# Mutating a minibinder against a Flavobacteriaceae DUF4625 protein

The target is a DUF4625 domain-containing protein from Flavobacteriaceae.

Target sequence: MKKYLVYLIIFPWIIAFQSCDLNDDNDFSYSFEALEIVDAEFPDSFELGQIYRINVHMNKPGDCHYFEGFDFYRTGETATERTVYAIGSVLNRSDCLSLEGETIIAYFNFEVLFTGTYVFKLYTGTNENGEKEFLIYEVPVITPP

Starting binder sequence: MIEMYPEIEKEGDYYDVYVYARREDDNGERERNEIRIGDFPTLEAIEKRIKQLKELLEKLEEE

Here is the predicted structure of the unmutated complex.
Amino acid sequence: MKKYLVYLIIFPWIIAFQSCDLNDDNDFSYSFEALEIVDAEFPDSFELGQIYRINVHMNKPGDCHYFEGFDFYRTGETATERTVYAIGSVLNRSDCLSLEGETIIAYFNFEVLFTGTYVFKLYTGTNENGEKEFLIYEVPVITPP
Amino acid sequence: MIEMYPEIEKEGDYYDVYVYARREDDNGERERNEIRIGDFPTLEAIEKRIKQLKELLEKLEEE
Repeated sequence: MKKYLVYLIIFPWIIAFQSCDLNDDNDFSYSFEALEIVDAEFPDSFELGQIYRINVHMNKPGDCHYFEGFDFYRTGETATERTVYAIGSVLNRSDCLSLEGETIIAYFNFEVLFTGTYVFKLYTGTNENGEKEFLIYEVPVITPP
Repeated sequence: MIEMYPEIEKEGDYYDVYVYARREDDNGERERNEIRIGDFPTLEAIEKRIKQLKELLEKLEEE
């Protein structure tokens, strides 16, 4: 009696595993990416308990790139550090045109809940060494007397 | 770990979908920054799109 049936079952699983890693194409008409942030309009200081509209300027690399929203969250050891990404999309087309000097402007609202100095790290891109790069904004909080 | 919270708004014959991403260390902060993931004619297509967004956000957090 042959005892080889178990080995045949295992082999197809390995092949299917590899196929799942290559399933990027044709999922959607566009894909998500982080846009380059080039500037942001923070005030010189915050007042505790106030809500600020922060205008953010992003690079528009081509006519198929769009802004979809911000992802930002608390990072570091303090309550006052934030890391910010501009989430964009790019159409999956072959006829997209490159743009030079074009920007997208969008905003987020920020409520000042902590004292001290806020540090905002705004993602600009990843360098050739795979290291993320950020614009840094420091905004001190003025507390009411 | 990133948790994805969709908000789905019916706009005529389509669903307009936004996602709020939350992390477990968001303690003491209640900021809502919504990411638009698109217009969809069906609810089924939305889940796959949210997964692709989550994968990007996880990649951006990793080094």

Every structure and binding outcome here is a computed prediction rather than a measurement.

1. The first candidate carries Q52P, L53F and L57Y in the binder's helix and E63Y at its tail. The modelled interaction gets much weaker. Originally, L53 rests against target F32, and L57 against target D71 and I87; the mutant cannot be placed reliably. Proline may disrupt the helix, or the larger rings may crowd its binding face. The starting design remains the incumbent, the best so far and the base for the next candidate.

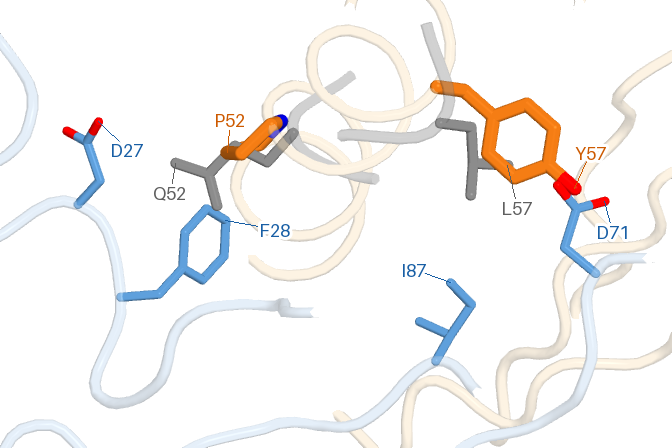
L57Y and Q52P, overlaid on the earlier pose near target F28, D71 and I87, with old side chains gray, new ones orange and target residues blue. In every panel, a dashed line is a polar contact in that particular model; some don't hold up in repeat predictions, and the text doesn't count them.

2. With the loop mutation E29Y, the modelled interaction stays about the same. The glutamate forms a salt bridge with target R82, while the tyrosine finds no lasting partner. That bridge seems to contribute little, as is common for charge pairs exposed to water. E29 stays.

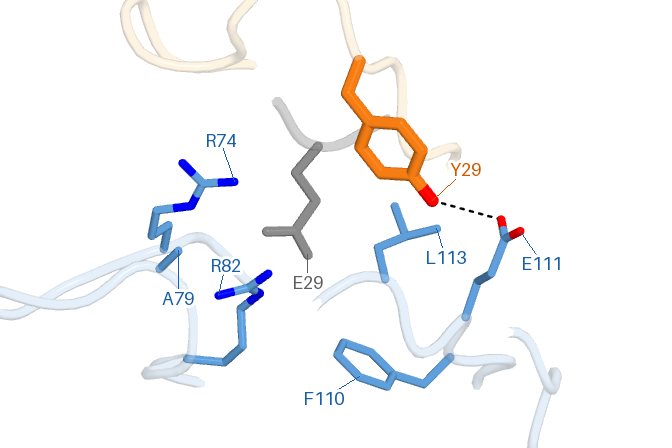
E29Y beside target R82, F110, E111 and L113.

3. I37V, in the binder's third strand, makes the modelled interaction stronger. Valine keeps the backbone hydrogen bond to target Y30 but gives up isoleucine's contact with target F32, while binder N33 gains a contact with target F70. Being one carbon smaller and still well suited to a strand, valine may let this edge settle more comfortably. This candidate becomes the incumbent.

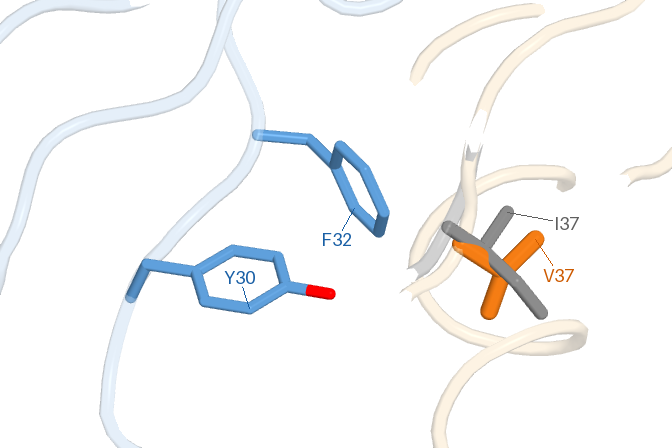
I37V with target Y30 and F32.

4. At the same position, V37W leaves the modelled interaction far weaker. Tryptophan reaches target F32, but the backbone hydrogen bond to target Y30 disappears. Binder N33 and I35 also lose touch with target F70, although N33 gains a hydrogen bond to target D71. The bulky ring probably displaces the strand, and V37 is kept.

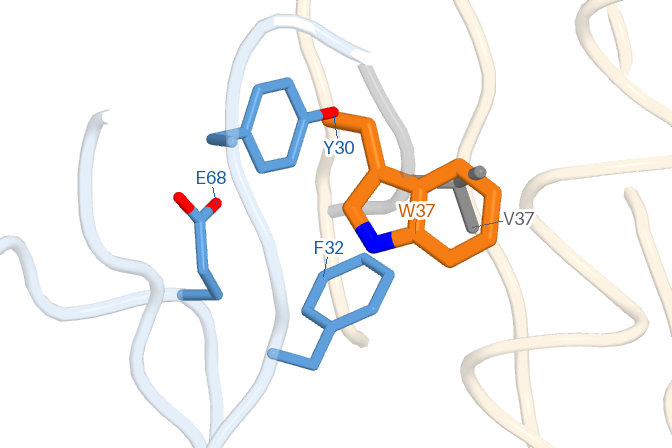
V37W among target Y30, F32 and E68.

5. Next come R23H, N27R and E31P in the binder's loop, with E34I in the third strand. The modelled interaction gets stronger, and all four are carried forward. In a shifted pose, P31 nestles against target F72, F108, N109 and F110, replacing a glutamate that sat near the like charge of target E111. H23 exchanges arginine's salt bridge to target D71 for a hydrogen bond, while positions 27 and 34 remain peripheral. A nonpolar ring on an aromatic patch is an appealing explanation, though proline's share is not isolated.

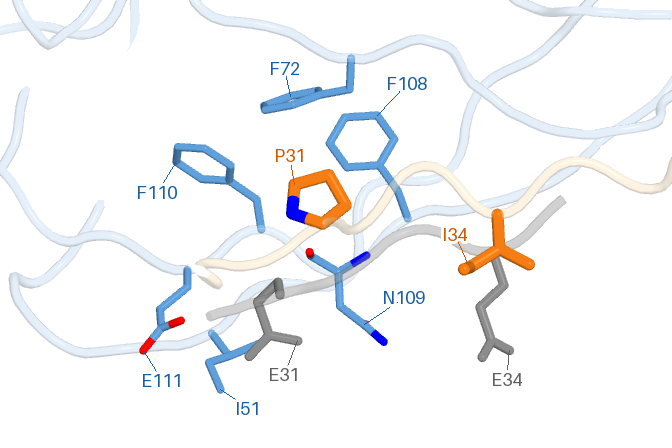
E31P and E34I, with target F72, F108, N109, F110 and E111.

6. Combining K10A, R30K, I34W and F40Y weakens the modelled interaction sharply. In the loop, lysine loses the contacts R30 makes with target I51 and E111. Y40, in the third strand, gains target F28 and a hydrogen bond to target Y30, but the binder moves, separating its P31 from target F110 and its N33 from target D71. The loop's losses appear to outweigh the strand's gains, and the incumbent stands.

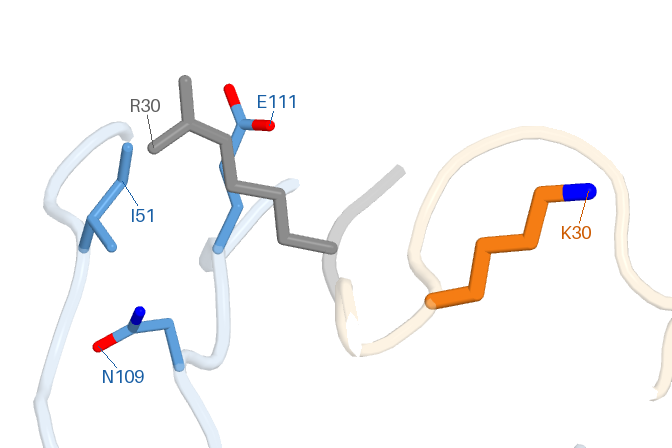
R30K near target I51, N109 and E111.

7. N33S alone leaves the modelled interaction essentially unchanged. Like asparagine, serine hydrogen-bonds to target D71 and the backbone of target F72, though it packs less against them. A small polar group seems sufficient at this loop position. The incumbent keeps N33.

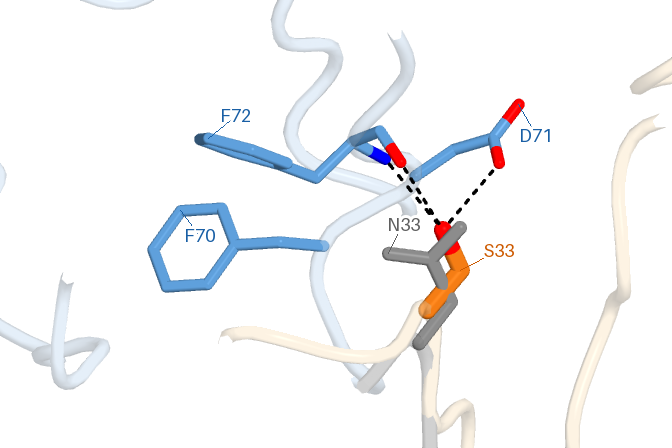
N33S beside target F70, D71 and F72.

8. H23Y, I34L, R49I and K59I together give a much weaker modelled interaction, with no dependable binding orientation. In the incumbent, H23 hydrogen-bonds to target D71, and helix residue R49 lies against target Y30 and F32 while bonding to the Y30 backbone. An isoleucine side chain cannot make that bond, which is one possible cause among several. None of the mutations is kept.

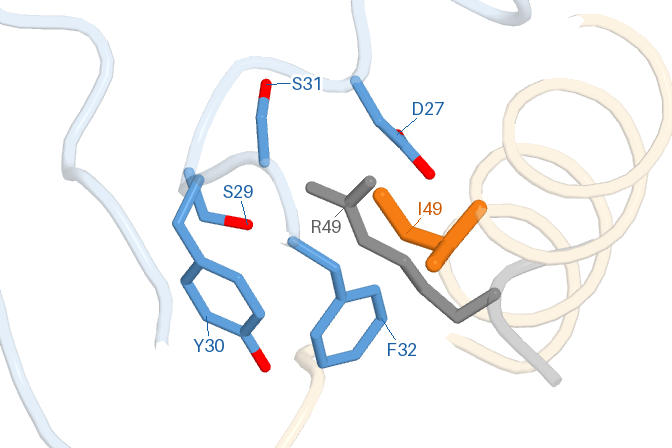
R49I, overlaid on the earlier pose beside target Y30, S31 and F32.

9. This candidate brings P31E, N33S, I34E and R36Y, and the modelled interaction gets far weaker. E31 forms a salt bridge with target R82 but loses proline's contacts with target F108 and N109. The pose shifts, and binder E29, R30 and I35 each shed a contact, although Y36 preserves the backbone pairing with target E68. Since N33S alone is neutral, the other mutations are likelier causes. The incumbent holds.

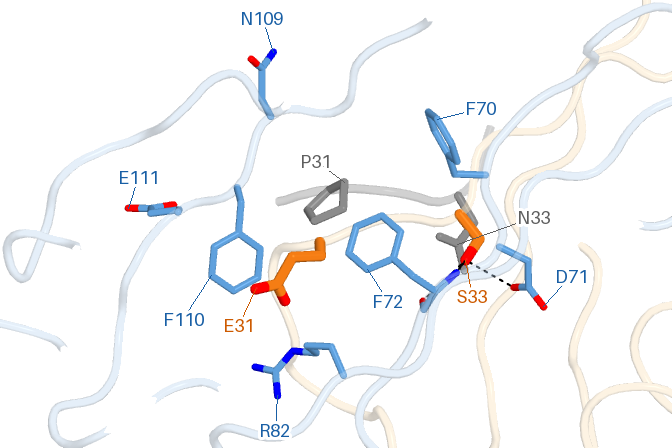
P31E and N33S, with target D71, F72, R82, N109 and F110.

10. With Y15M, R36F, V37W and E62W, the modelled interaction weakens greatly. The third strand loses its backbone hydrogen bonds from position 36 to target E68 and from position 37 to target Y30. M15 stays off the interface, and W62 retains a backbone bond to target K132. V37W is a plausible culprit given candidate 4, and the set is discarded.

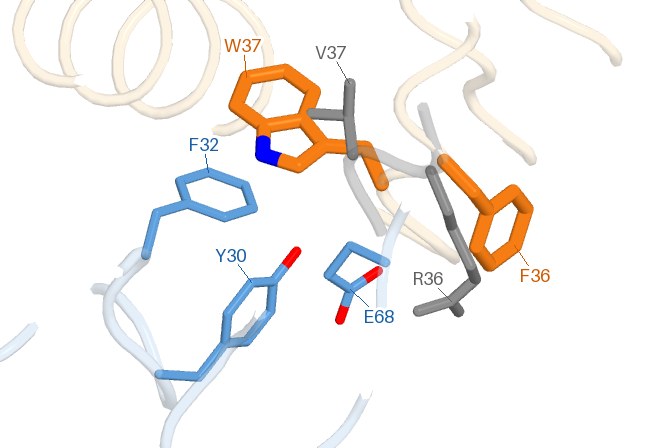
R36F and V37W near target Y30, F32 and E68.

11. On its own, H23Y makes the modelled interaction much weaker. Tyrosine still leans on target Y73, but histidine's hydrogen bond to target D71 is gone. As the pose changes, binder R30 leaves target I51, and binder P31 leaves target F72 and F108. The longer ring apparently unsettles the loop, which may also help explain candidate 8. H23 stays.

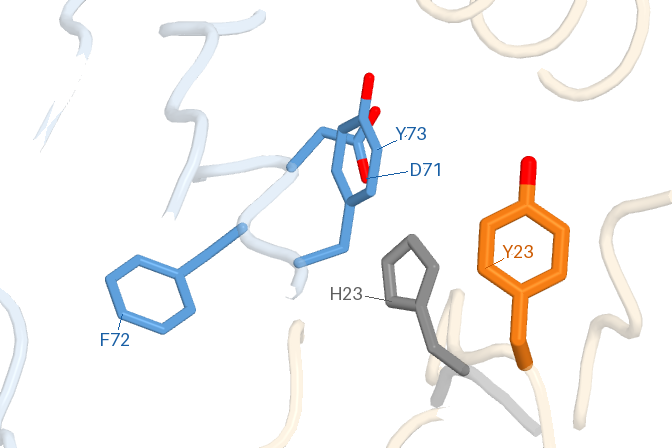
H23Y with target D71, F72 and Y73.

12. E61Y, at the end of the helix, yields a weaker modelled interaction. It removes a negative charge near target D71, hydrogen-bonds to that residue and adds packing against target Y85, all of which looks helpful. Binder I35 does lose target F70, but the contacts do not clearly explain the result. E61 is retained.

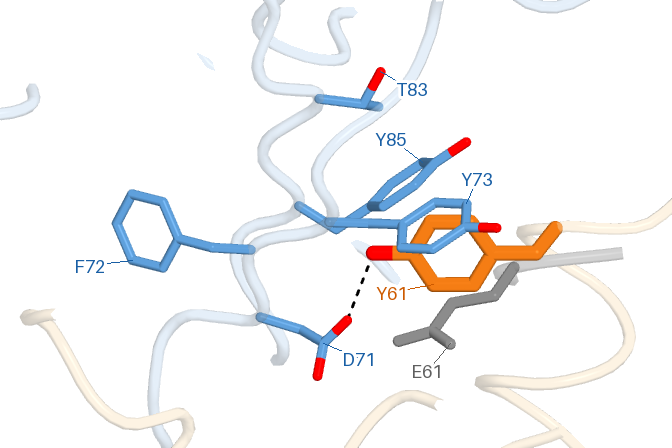
E61Y among target D71, Y73 and Y85.

13. After K10G, H23K, P41I and K59W, the modelled interaction is far weaker, and no trustworthy complex emerges. Of the replaced residues, only H23 has firm contacts, with target D71 and Y73. Flexible lysine may substitute poorly for its ring, while adding glycine to the first strand or removing a loop proline could loosen the fold. The incumbent is unchanged.

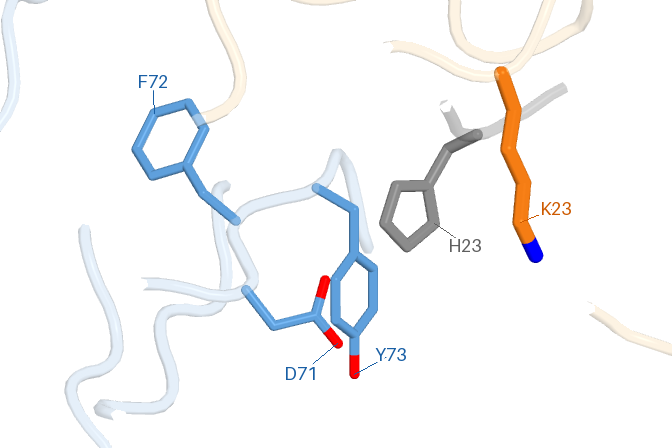
H23K beside target D71, F72 and Y73.

14. D16E, Y20L, N33S and A45E arrive together, and the modelled interaction grows stronger. S33 preserves the hydrogen bonds to target D71 and F72, and binder R36 gains a salt bridge with target E68. Positions 16 and 20, in the second strand, make no lasting target contact, and E45 in the helix only grazes target F28. As N33S alone is neutral, the benefit may be indirect, and its source is unclear. All four enter the incumbent.

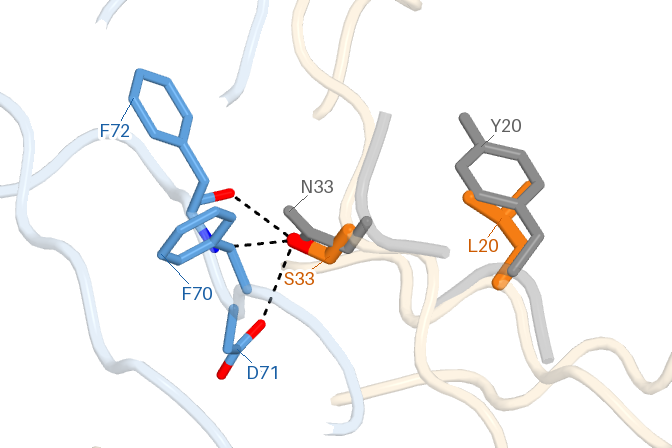
N33S and Y20L, with target F70, D71 and F72.

15. The set S33I, I35H, F40M and R49L makes the modelled interaction much weaker and leaves the binder's placement uncertain. Nonpolar residues replace the hydrogen-bonding S33 and R49. Meanwhile, polar histidine replaces I35, which lies across target E68, G69, F70 and I87. Any of these reversals in character could be costly, and none is adopted.

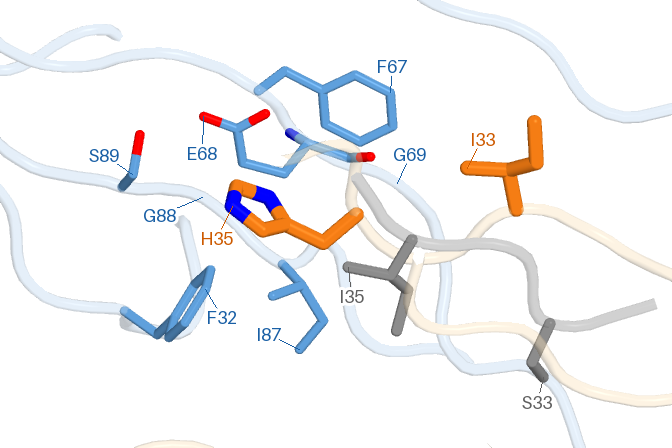
S33I and I35H, overlaid on the earlier pose near target F32, E68, G69 and I87.

16. The single mutation L53D weakens the modelled interaction drastically. Leucine presses from the helix onto target F32; with aspartate, no convincing pose is found. Burying a carboxylate against a phenyl ring would strip away its water without supplying a polar partner, which probably explains the loss. L53 stays.

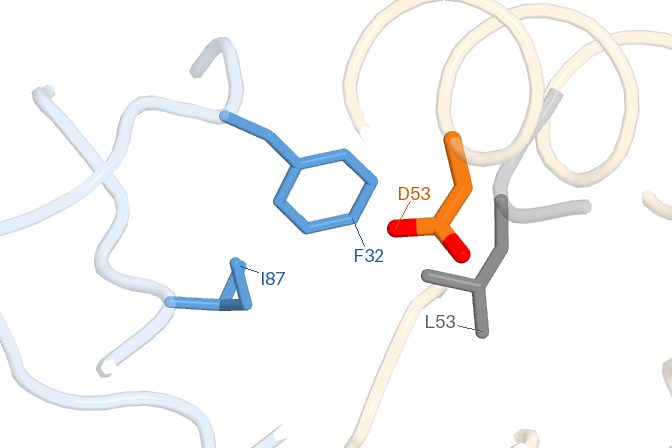
L53D near target F32 and I87.

17. R36K, R49E, L53F and E62L produce a far weaker modelled interaction, with no reliable structure to inspect. The mutations alter the binder's salt-bridge partner for target E68, reverse the charge beside target F28 and Y30, and enlarge the side chain facing target F32. L53F also appears in candidate 1, so crowding is possible, but neither candidate isolates it. The incumbent carries on.

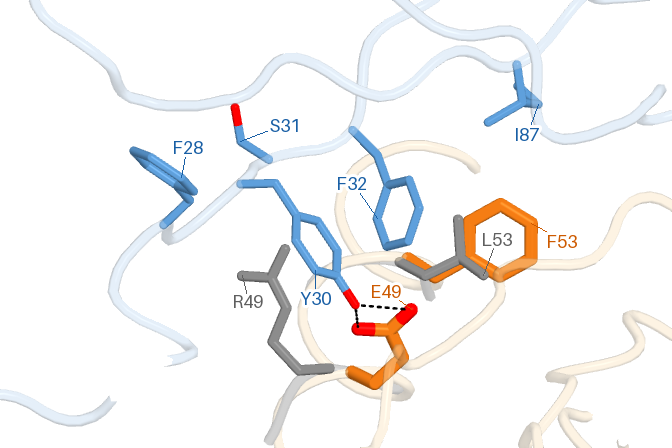
R49E and L53F, with target F28, Y30, F32 and I87.

18. With Y14R, P31D, E45L and K48E, the modelled interaction gets weaker. The shifted pose offers new salt bridges, from binder R14 to target D24 and from binder D31 to target R82. However, loop position 31 loses target F108, and helix position 48 loses target F28. The charge pairs seem not to repay the lost aromatic contacts, and the candidate is dropped.

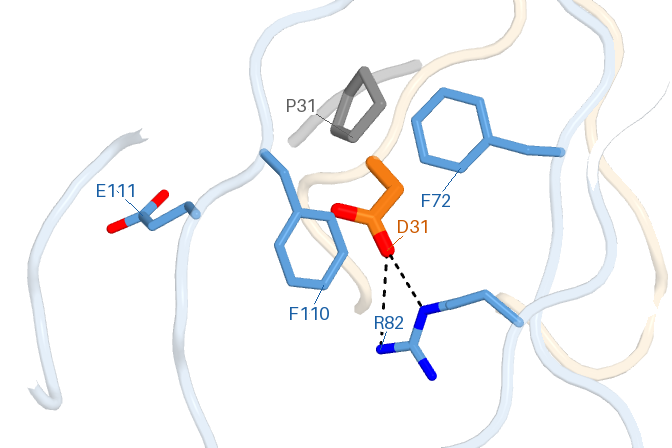
P31D near target F72, R82, F110 and E111, with the old binder overlaid on the new pose.

19. H23R, P31D, R36H and L56F leave the modelled interaction weaker. R23 forms a salt bridge with target D71, H36 trades one with target E68 for a hydrogen bond, and F56 touches the same residues as leucine did. The pose moves, and position 31 again loses target F108. That recurring loss suggests proline matters, though it is never replaced alone. The incumbent stays.

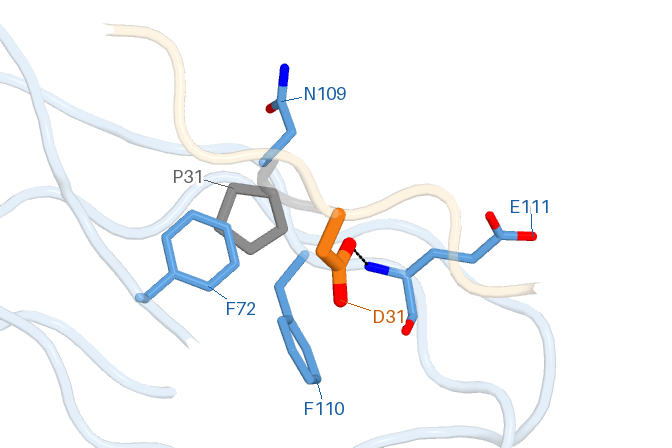
P31D near target F72, N109, F110 and E111, with the old binder overlaid on the new pose.

The best design overall is candidate 14, whose modelled interaction is much stronger than the starting design's and whose interface is predicted with confidence. It carries D16E, Y20L, R23H, N27R, E31P, N33S, E34I, I37V and A45E.

Final binder sequence: MIEMYPEIEKEGDYYEVYVLARHEDDRGERPRSIIRVGDFPTLEEIEKRIKQLKELLEKLEEE

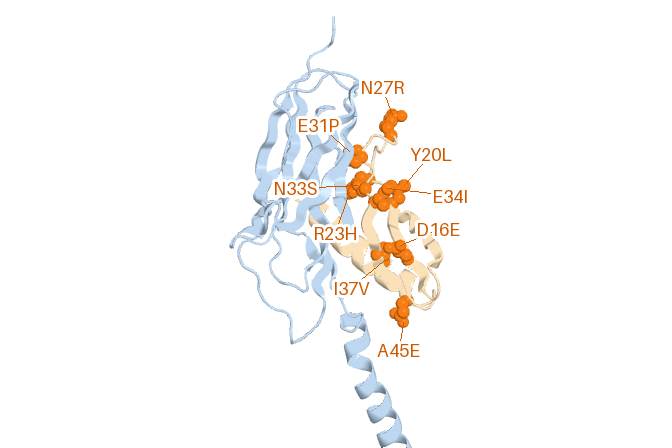
The whole final complex, with the target pale blue, the binder pale orange and side chains that differ from the start as orange spheres.

The predictions favor a binder that holds this target with a strand, a loop and a helix. In the strand, they favor nonpolar I35 against target F70 and I87, R36 paired with target E68, and compact V37 with its backbone bonded to target Y30. In the loop, they favor histidine at 23 and a small hydrogen-bonding residue, serine or asparagine, at 33, both meeting target D71. The best designs also set R30 against target I51 and E111, and P31 on target F72, F108 and F110, though this evidence comes from combined mutations.

Along the helix, the favored face is leucine-rich: L53, L56, L57 and L60 cover target F32, I87 and Y85, while binder R49 bonds to the backbone of target Y30. Of these positions, only 53 is tested alone.

The clearest things to avoid, according to the predictions, are tryptophan at binder position 37, aspartate at 53 and tyrosine at 23, followed by tyrosine at 61 and, less certainly, an acidic residue at 31. Preserving backbone hydrogen bonds and a snug fit on the target's aromatic rings appears to matter more than adding bulk or salt bridges.